# Reading side-chain changes in a minibinder for nitrogen regulatory protein P-II

The starting design is a 76-residue minibinder of helices and strands, and it has no dependable placement on its target, nitrogen regulatory protein P-II from Burkholderiaceae. All structures here are predicted, and every verdict on binding is computed from their interfaces rather than measured.

Target sequence: MELKCVIAVVRPEVLTALERRLAALHIHGLTVTKVMGFGAHPNPYANDPTTEHIKIEIFTTADNVAGLAKEIIDVAKERSGDDGVIAVVSVEHFWRVRTASESPP

Starting binder sequence: SREFRELMRKIRRVQSEGGRIQYAFVDLEHLERGEPPPVLIILEIKEPDGRLTYELVLMTVTLEELEEILEAMRNQ

Structure prediction before any mutation:
Amino acid sequence: MELKCVIAVVRPEVLTALERRLAALHIHGLTVTKVMGFGAHPNPYANDPTTEHIKIEIFTTADNVAGLAKEIIDVAKERSGDDGVIAVVSVEHFWRVRTASESPP
Amino acid sequence: SREFRELMRKIRRVQSEGGRIQYAFVDLEHLERGEPPPVLIILEIKEPDGRLTYELVLMTVTLEELEEILEAMRNQ
Repeated sequence: MELKCVIAVVRPEVLTALERRLAALHIHGLTVTKVMGFGAHPNPYANDPTTEHIKIEIFTTADNVAGLAKEIIDVAKERSGDDGVIAVVSVEHFWRVRTASESPP
Repeated sequence: SREFRELMRKIRRVQSEGGRIQYAFVDLEHLERGEPPPVLIILEIKEPDGRLTYELVLMTVTLEELEEILEAMRNQ
């Protein structure tokens, strides 16, 4: 079973809608971290080039990644237009501290 | 740090080859506390055949090192 971590960076206003969608999809493990974003392609006439974003990290199996990414993209487009990025990284090991054992998320 | 100097060398090489730092996302909680923040950097790399590829870098940096990243972004 191949494990992945989906990393999404989106605007904070996406979070409430995203949580409801993820709960409906039975996604159980996510972390949310506030981040400050610096982009190479801001509107030159826009306000402060830095913007507050959130980083969401979701551990899942590789076969779930495409569906999860689609849901995140759909919610982000509904709530913040074209703003946001999604990256996927491989997870070599996933261990639960409670059982001291390697198991899928 | 040594890892940071290697990162900046890579960034300069990427920039010299037509790529750029696309995004830098800085952990706000650490930044607000004045602690070395974790940073997520997305590099846009121009390959020799003209394709664009992307590389993700996760690194905790000092506030001084963060300013170097931001300066590199401003100058591209």

Each mutant is built from, and compared with, the working design, meaning the best one so far. Residues belong to the binder unless identified as the target's.

## 1. Position 26

Val26 lies in the first strand, with no reliable contacts to go by. What does methionine in place of Val26 do?

Computed binding goes down, and the placement stays uncertain. Valine's branched side chain suits a strand, so flexible methionine may support it less well.

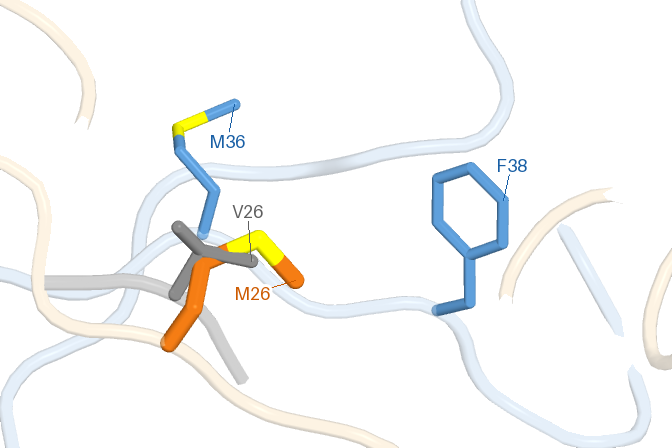
Methionine in place of Val26, with target Met36 and Phe38; old side chains are gray, new ones orange and target residues blue. The close-ups each come from a single predicted structure, whose polar contacts are dashed; the text goes by what most predictions agree on, which may be fewer bonds.

## 2. Position 56

Leu56, in the third strand, also has no established partner. How does aspartate in place of Leu56 fare?

The calculation disfavors it. The binder remains unsettled, but aspartate is a poor strand former and costly to bury, and either could matter.

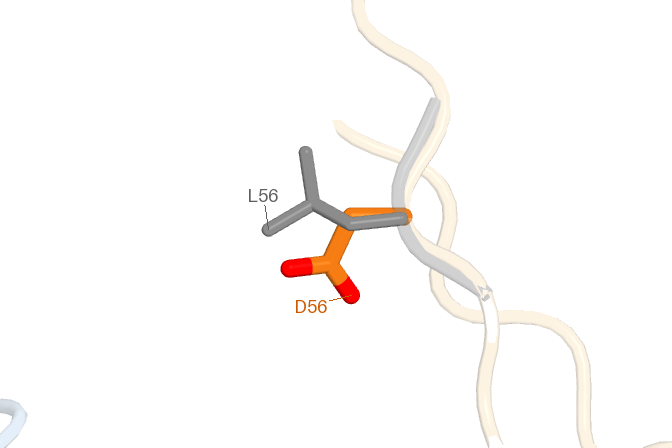
Aspartate in place of Leu56, with the old binder laid onto the new pose and no target residue near enough to draw.

## 3. Positions 23 and 24

What about methionine in place of Tyr23 together with isoleucine in place of Ala24, first-strand neighbors whose contacts are unknown?

The pair is predicted to weaken binding. No trustworthy interface emerges, and neither change can be blamed separately.

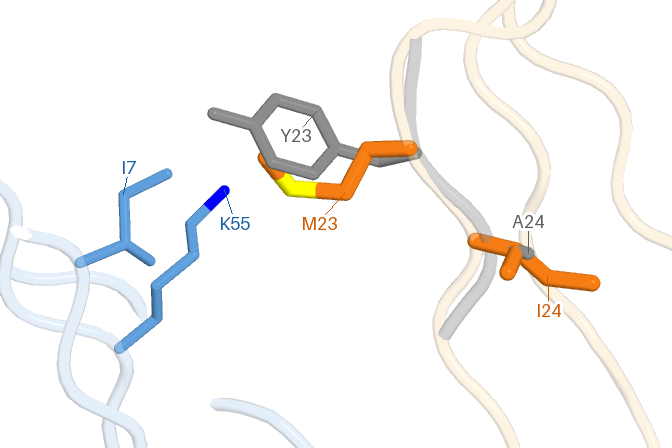
Methionine in place of Tyr23 and isoleucine in place of Ala24, with target Ile7 and Lys55 and the old binder laid onto the new pose.

## 4. Position 31

Leu31 sits in the second helix, its partners undefined. Does arginine in place of Leu31 help or hurt?

It is expected to hurt. A charged group may spoil a useful hydrophobic surface, though the pose is too doubtful to show this.

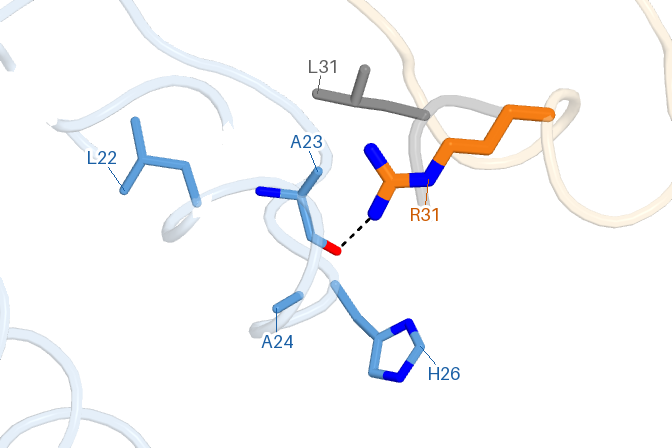
Arginine in place of Leu31, with target Leu22, Ala23, Ala24 and His26 and the old binder laid onto the new pose.

## 5. Position 26

Val26 still has no assignable contacts. What happens with phenylalanine in place of Val26?

The predicted effect is negative, and the binder again finds no clear site. Like methionine, the ring may be too bulky for this position.

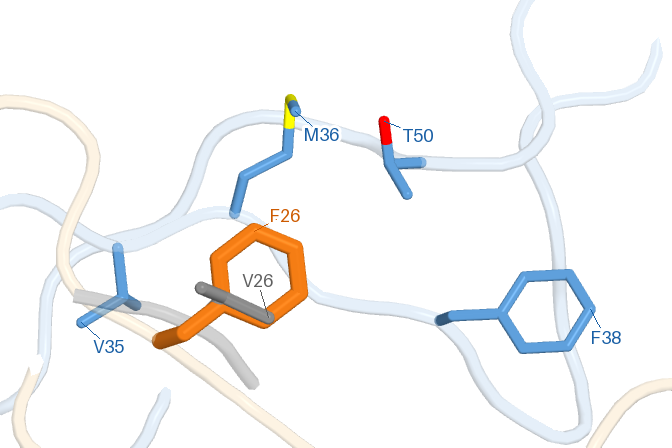
Phenylalanine in place of Val26, with target Val35, Met36, Phe38 and Thr50.

## 6. Position 28

Leu28 belongs to the second helix and has no known partner. How does the design respond to proline in place of Leu28?

Computed binding falls, with the pose unresolved. Proline restricts the backbone and lacks an amide hydrogen to donate, so it may disturb local shape or hydrogen bonding.

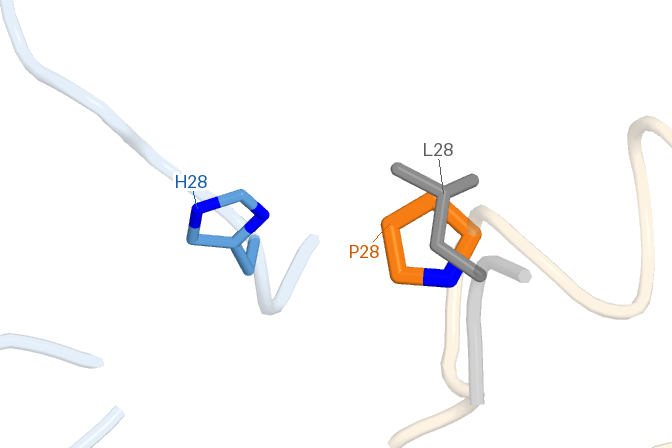
Proline in place of Leu28, with target His28 and the old binder laid onto the new pose.

## 7. Position 26

Isoleucine keeps valine's branching and adds one carbon. With no contacts as a guide, what would you expect from isoleucine in place of Val26?

This mutant is disfavored by the calculation and gains no firm placement. All three larger residues lose to valine, which suggests that size matters here beyond strand preference.

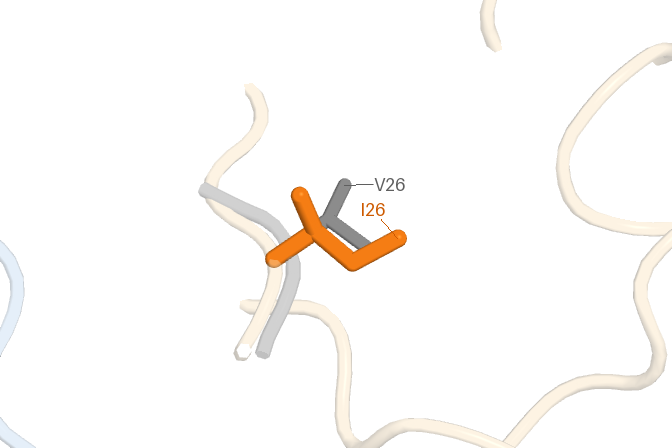
Isoleucine in place of Val26, with the old binder laid onto the new pose and no target residue near enough to draw.

## 8. Position 29

Glu29, in the second helix, has no defined target contact. What comes of removing its charge, with glutamine in place of Glu29?

Binding is predicted to weaken. The placement remains doubtful, so contacts offer no explanation, and the starting sequence is still the working design.

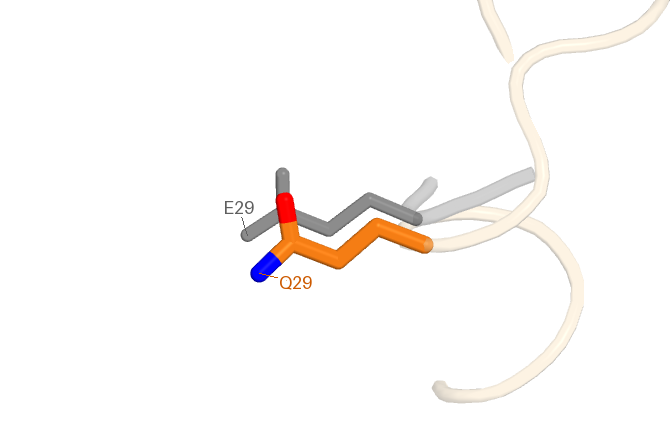
Glutamine in place of Glu29, with no target residue near enough to draw.

## 9. Position 20

Arg20 is a long, charged residue early in the first strand, with no reliable partner. How does leucine in place of Arg20 fare?

Computed binding goes up, and this mutant becomes the working design. The binder now takes a definite position, with Leu20 resting against Ala40 in a target loop. A nonpolar side chain probably suits alanine's methyl group better than a charged one does.

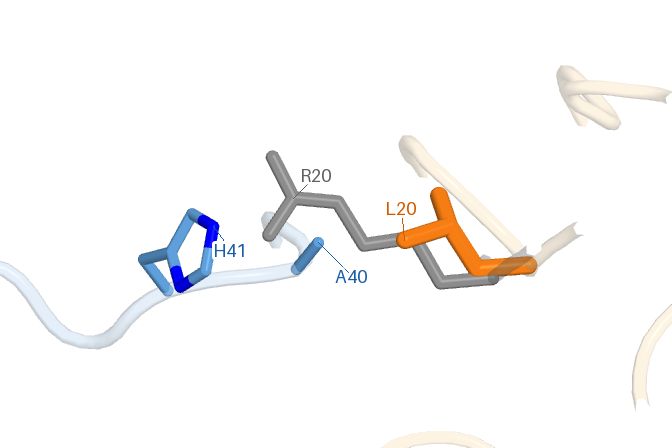
Leucine in place of Arg20, with target Ala40 and His41.

## 10. Position 24

In the working design, Ala24 shares a backbone hydrogen bond with Phe38 in a target strand. What does leucine in place of Ala24 do?

The change is favored by the calculation and carried forward. Leu24 keeps the hydrogen bond and also lies against target Phe38, likely burying more hydrophobic surface. Isoleucine here was disfavored in mutant 3, but it came with a second change in an unsettled binder, so the comparison is loose.

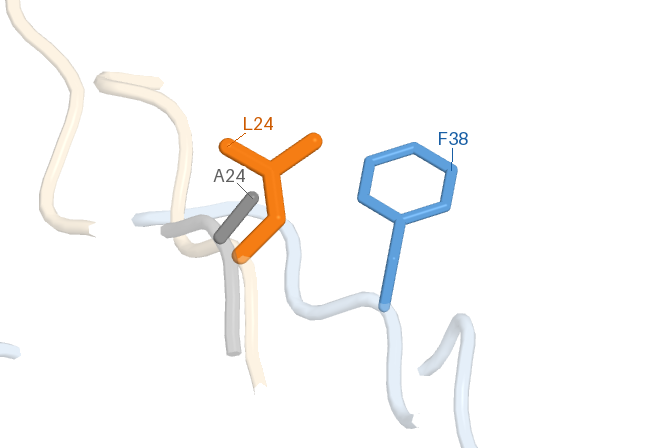
Leucine in place of Ala24, with target Phe38.

## 11. Position 56

Leu56 only grazes target Ala87. Does the shorter valine in place of Leu56 help or hurt?

It is expected to help, and it joins the working design. Val56 fits against target Ala87 and Val89, while nearby Leu58 gains contact with target Ile7 and Val89. A compact, strand-friendly residue may let the surfaces sit closer while keeping the hydrophobic character that aspartate lacks.

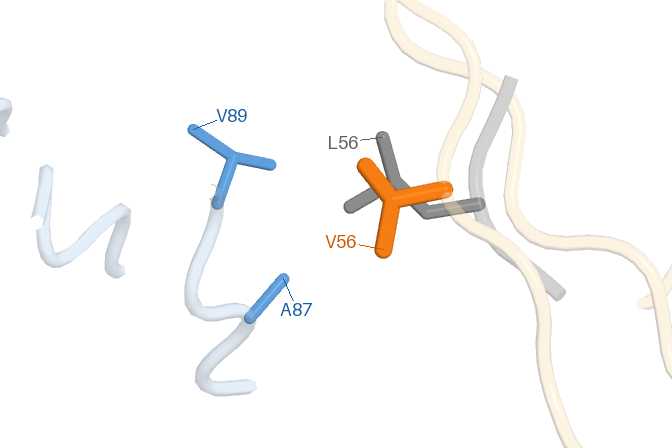
Valine in place of Leu56, with target Ala87 and Val89.

## 12. Position 22

Gln22, in the first strand, makes a backbone hydrogen bond with target Ala40. What follows from isoleucine in place of Gln22?

The predicted effect is negative. Ile22 keeps the bond and reaches target His41, but Leu20 loses its contact with target Ala40. An added contact need not improve the interface as a whole.

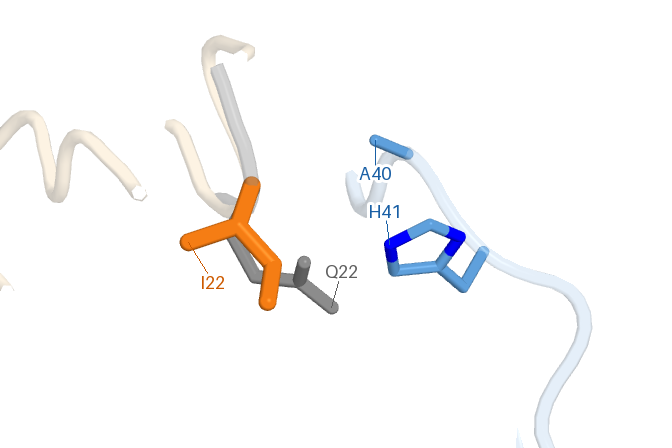
Isoleucine in place of Gln22, with target Ala40 and His41.

## 13. Position 22

Starting from the same backbone bond to target Ala40, how does phenylalanine in place of Gln22 compare?

Computed binding drops, so glutamine stays. Phe22 also keeps the bond and meets target His41, this time without costing Leu20 its contact. That loss therefore cannot explain both mutants, and the position may simply prefer a flexible, polar side chain.

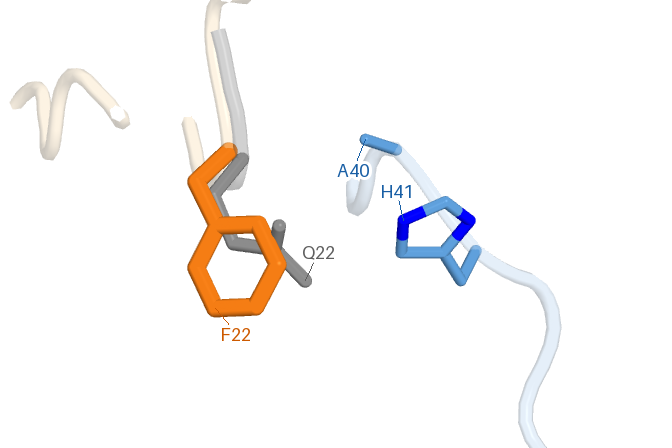
Phenylalanine in place of Gln22, with target Ala40 and His41.

## 14. Position 25

Phe25 projects from the first strand onto target Val9, Val35, Gly37 and Val85. What is the effect of leucine in place of Phe25?

The change is predicted to weaken binding greatly, and the binder loses its defined placement. Leucine is hydrophobic too, but it probably cannot fill this patch as the broad, flat ring does.

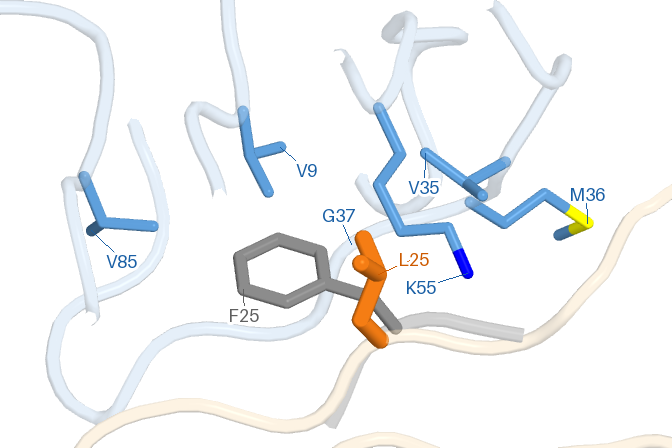
Leucine in place of Phe25, with target Val9, Val35, Met36, Gly37, Lys55 and Val85.

## 15. Positions 23 and 40

Tyr23 lies against target Gly39 and Val85, while Leu40, in the second strand, brushes target Ile7, Val9 and Lys55. What happens with phenylalanine in place of Tyr23 and alanine in place of Leu40?

Computed binding falls sharply, and the pose becomes unreliable. The tyrosine hydroxyl may matter, or the small alanine may leave a cavity, but this mutant cannot separate the two.

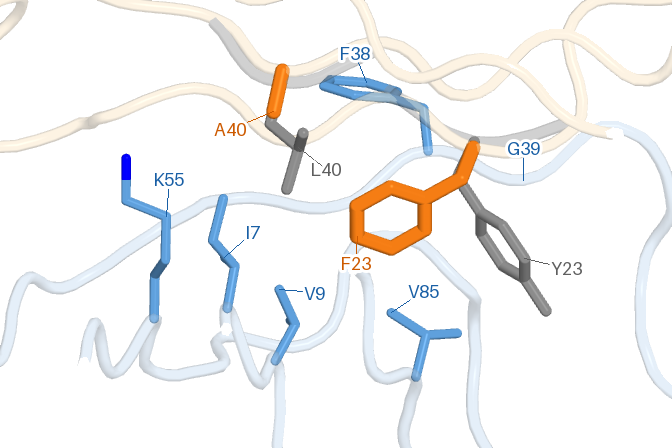
Phenylalanine in place of Tyr23 and alanine in place of Leu40, laid onto the earlier design's pose, with target Ile7, Val9, Phe38, Gly39, Lys55 and Val85.

## 16. Positions 21 and 76

Ile21 in the first strand and Gln76 at the chain's end each make glancing contact with target Ala40. What about phenylalanine in place of Ile21 along with valine in place of Gln76?

The calculation strongly disfavors the pair. Phe21 still only skims target Ala40, Val76 has no lasting partner, and Leu20 shifts from target Ala40 to His41. These modest differences neither explain so large a drop nor single out one change.

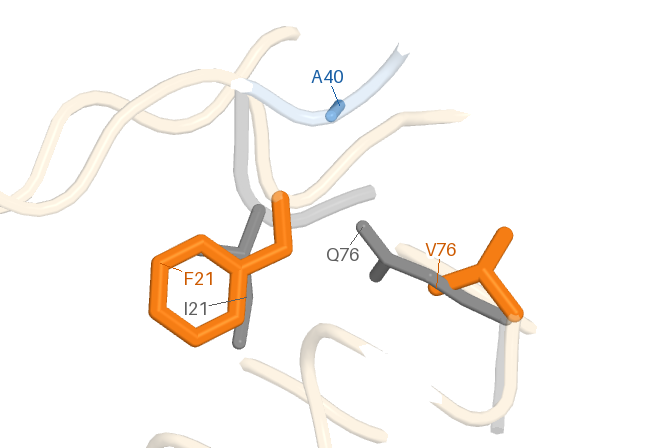
Phenylalanine in place of Ile21 and valine in place of Gln76, with target Ala40.

## 17. Positions 16 and 58

Ser16, in the first helix, has no persistent target contact, whereas Leu58, in the third strand, presses against target Ile7 and Val89. How do alanine in place of Ser16 and glutamine in place of Leu58 fare?

Together they are predicted to strengthen binding, and both are kept. Ala16 stays off the interface, Gln58 only lightly meets target Ile7, Glu57 and Val89, and Val56 loses contact with target Ala87. The contacts do not account for the gain. Alanine may steady the helix, or glutamine may suit the border of a charged patch, but neither change is tested alone.

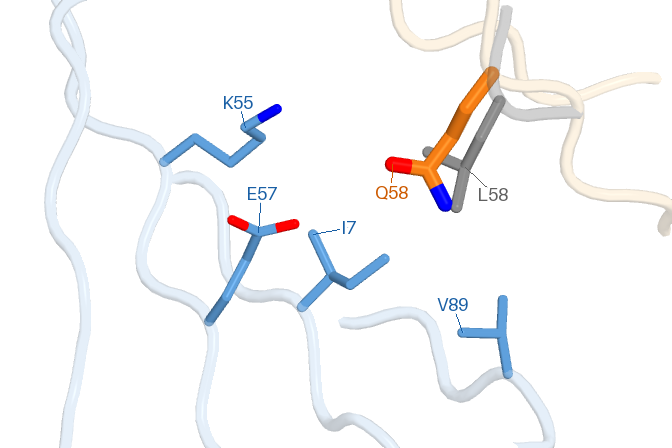
Glutamine in place of Leu58, with target Ile7, Lys55, Glu57 and Val89.

## 18. Position 58

Gln58 sits just within reach of target Ile7, Glu57 and Val89. What does the similarly shaped glutamate in place of Gln58 do?

It is expected to hurt, so glutamine remains. Glu58 brings a negative charge close to target Glu57, making repulsion the likely cause. Elsewhere, Leu31 loses its contact with target Met36.

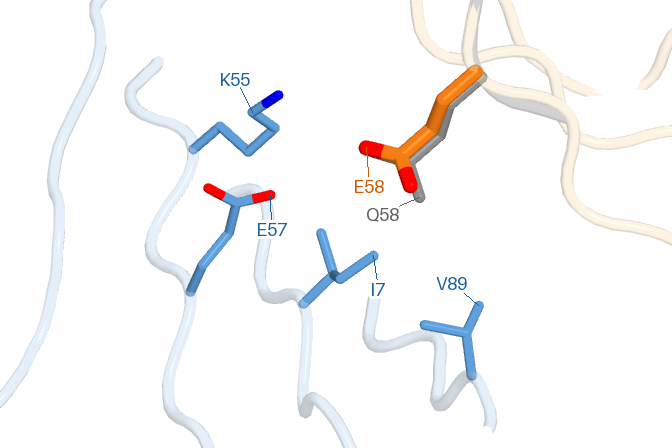
Glutamate in place of Gln58, with target Ile7, Lys55, Glu57 and Val89.

## The resulting design

Mutant 17 is the best of the series, with computed binding far above that of the start and a confidently predicted interface. It differs from the start by carrying Ala16, Leu20, Leu24, Val56 and Gln58.

Final binder sequence: SREFRELMRKIRRVQAEGGLIQYLFVDLEHLERGEPPPVLIILEIKEPDGRLTYEVVQMTVTLEELEEILEAMRNQ

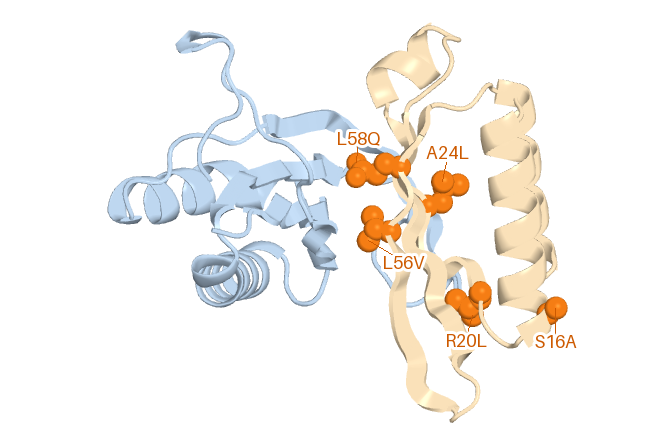
The whole final complex, with the target pale blue, the binder pale orange and the side chains that differ from the start as orange spheres.

## What this target wants from a binder

The predictions favor a binder that lays a strand alongside the target's. The backbones of Gln22, Leu24, Val26 and, just beyond the strand, Leu28 form hydrogen bonds with target Ala40, Phe38, Met36 and Lys34, respectively.

Around this pairing, they favor hydrophobic side chains of fitting size. The clearest case is the aromatic ring of Phe25 over target Val9, Val35, Gly37 and Val85, with Tyr23 beside it. Target Phe38 is covered by Leu24 and Val26, together with Leu70 and Met73 from the third helix, while Leu28 and Leu31 meet target Met36. Leucine is preferred at position 20 beside target Ala40, and compact valine at 56 against target Val89. Neutral, polar glutamine suits position 22 and is accommodated at 58.

The calculations argue against trading the ring at 25 for leucine, putting large hydrophobic residues at 22, or bringing negative charge near target Glu57. They also strongly disfavor the paired changes at 23 and 40 and at 21 and 76. On weaker evidence, from binders with uncertain poses, they discourage larger residues at 26, proline at 28, glutamine at 29, arginine at 31 and aspartate at 56.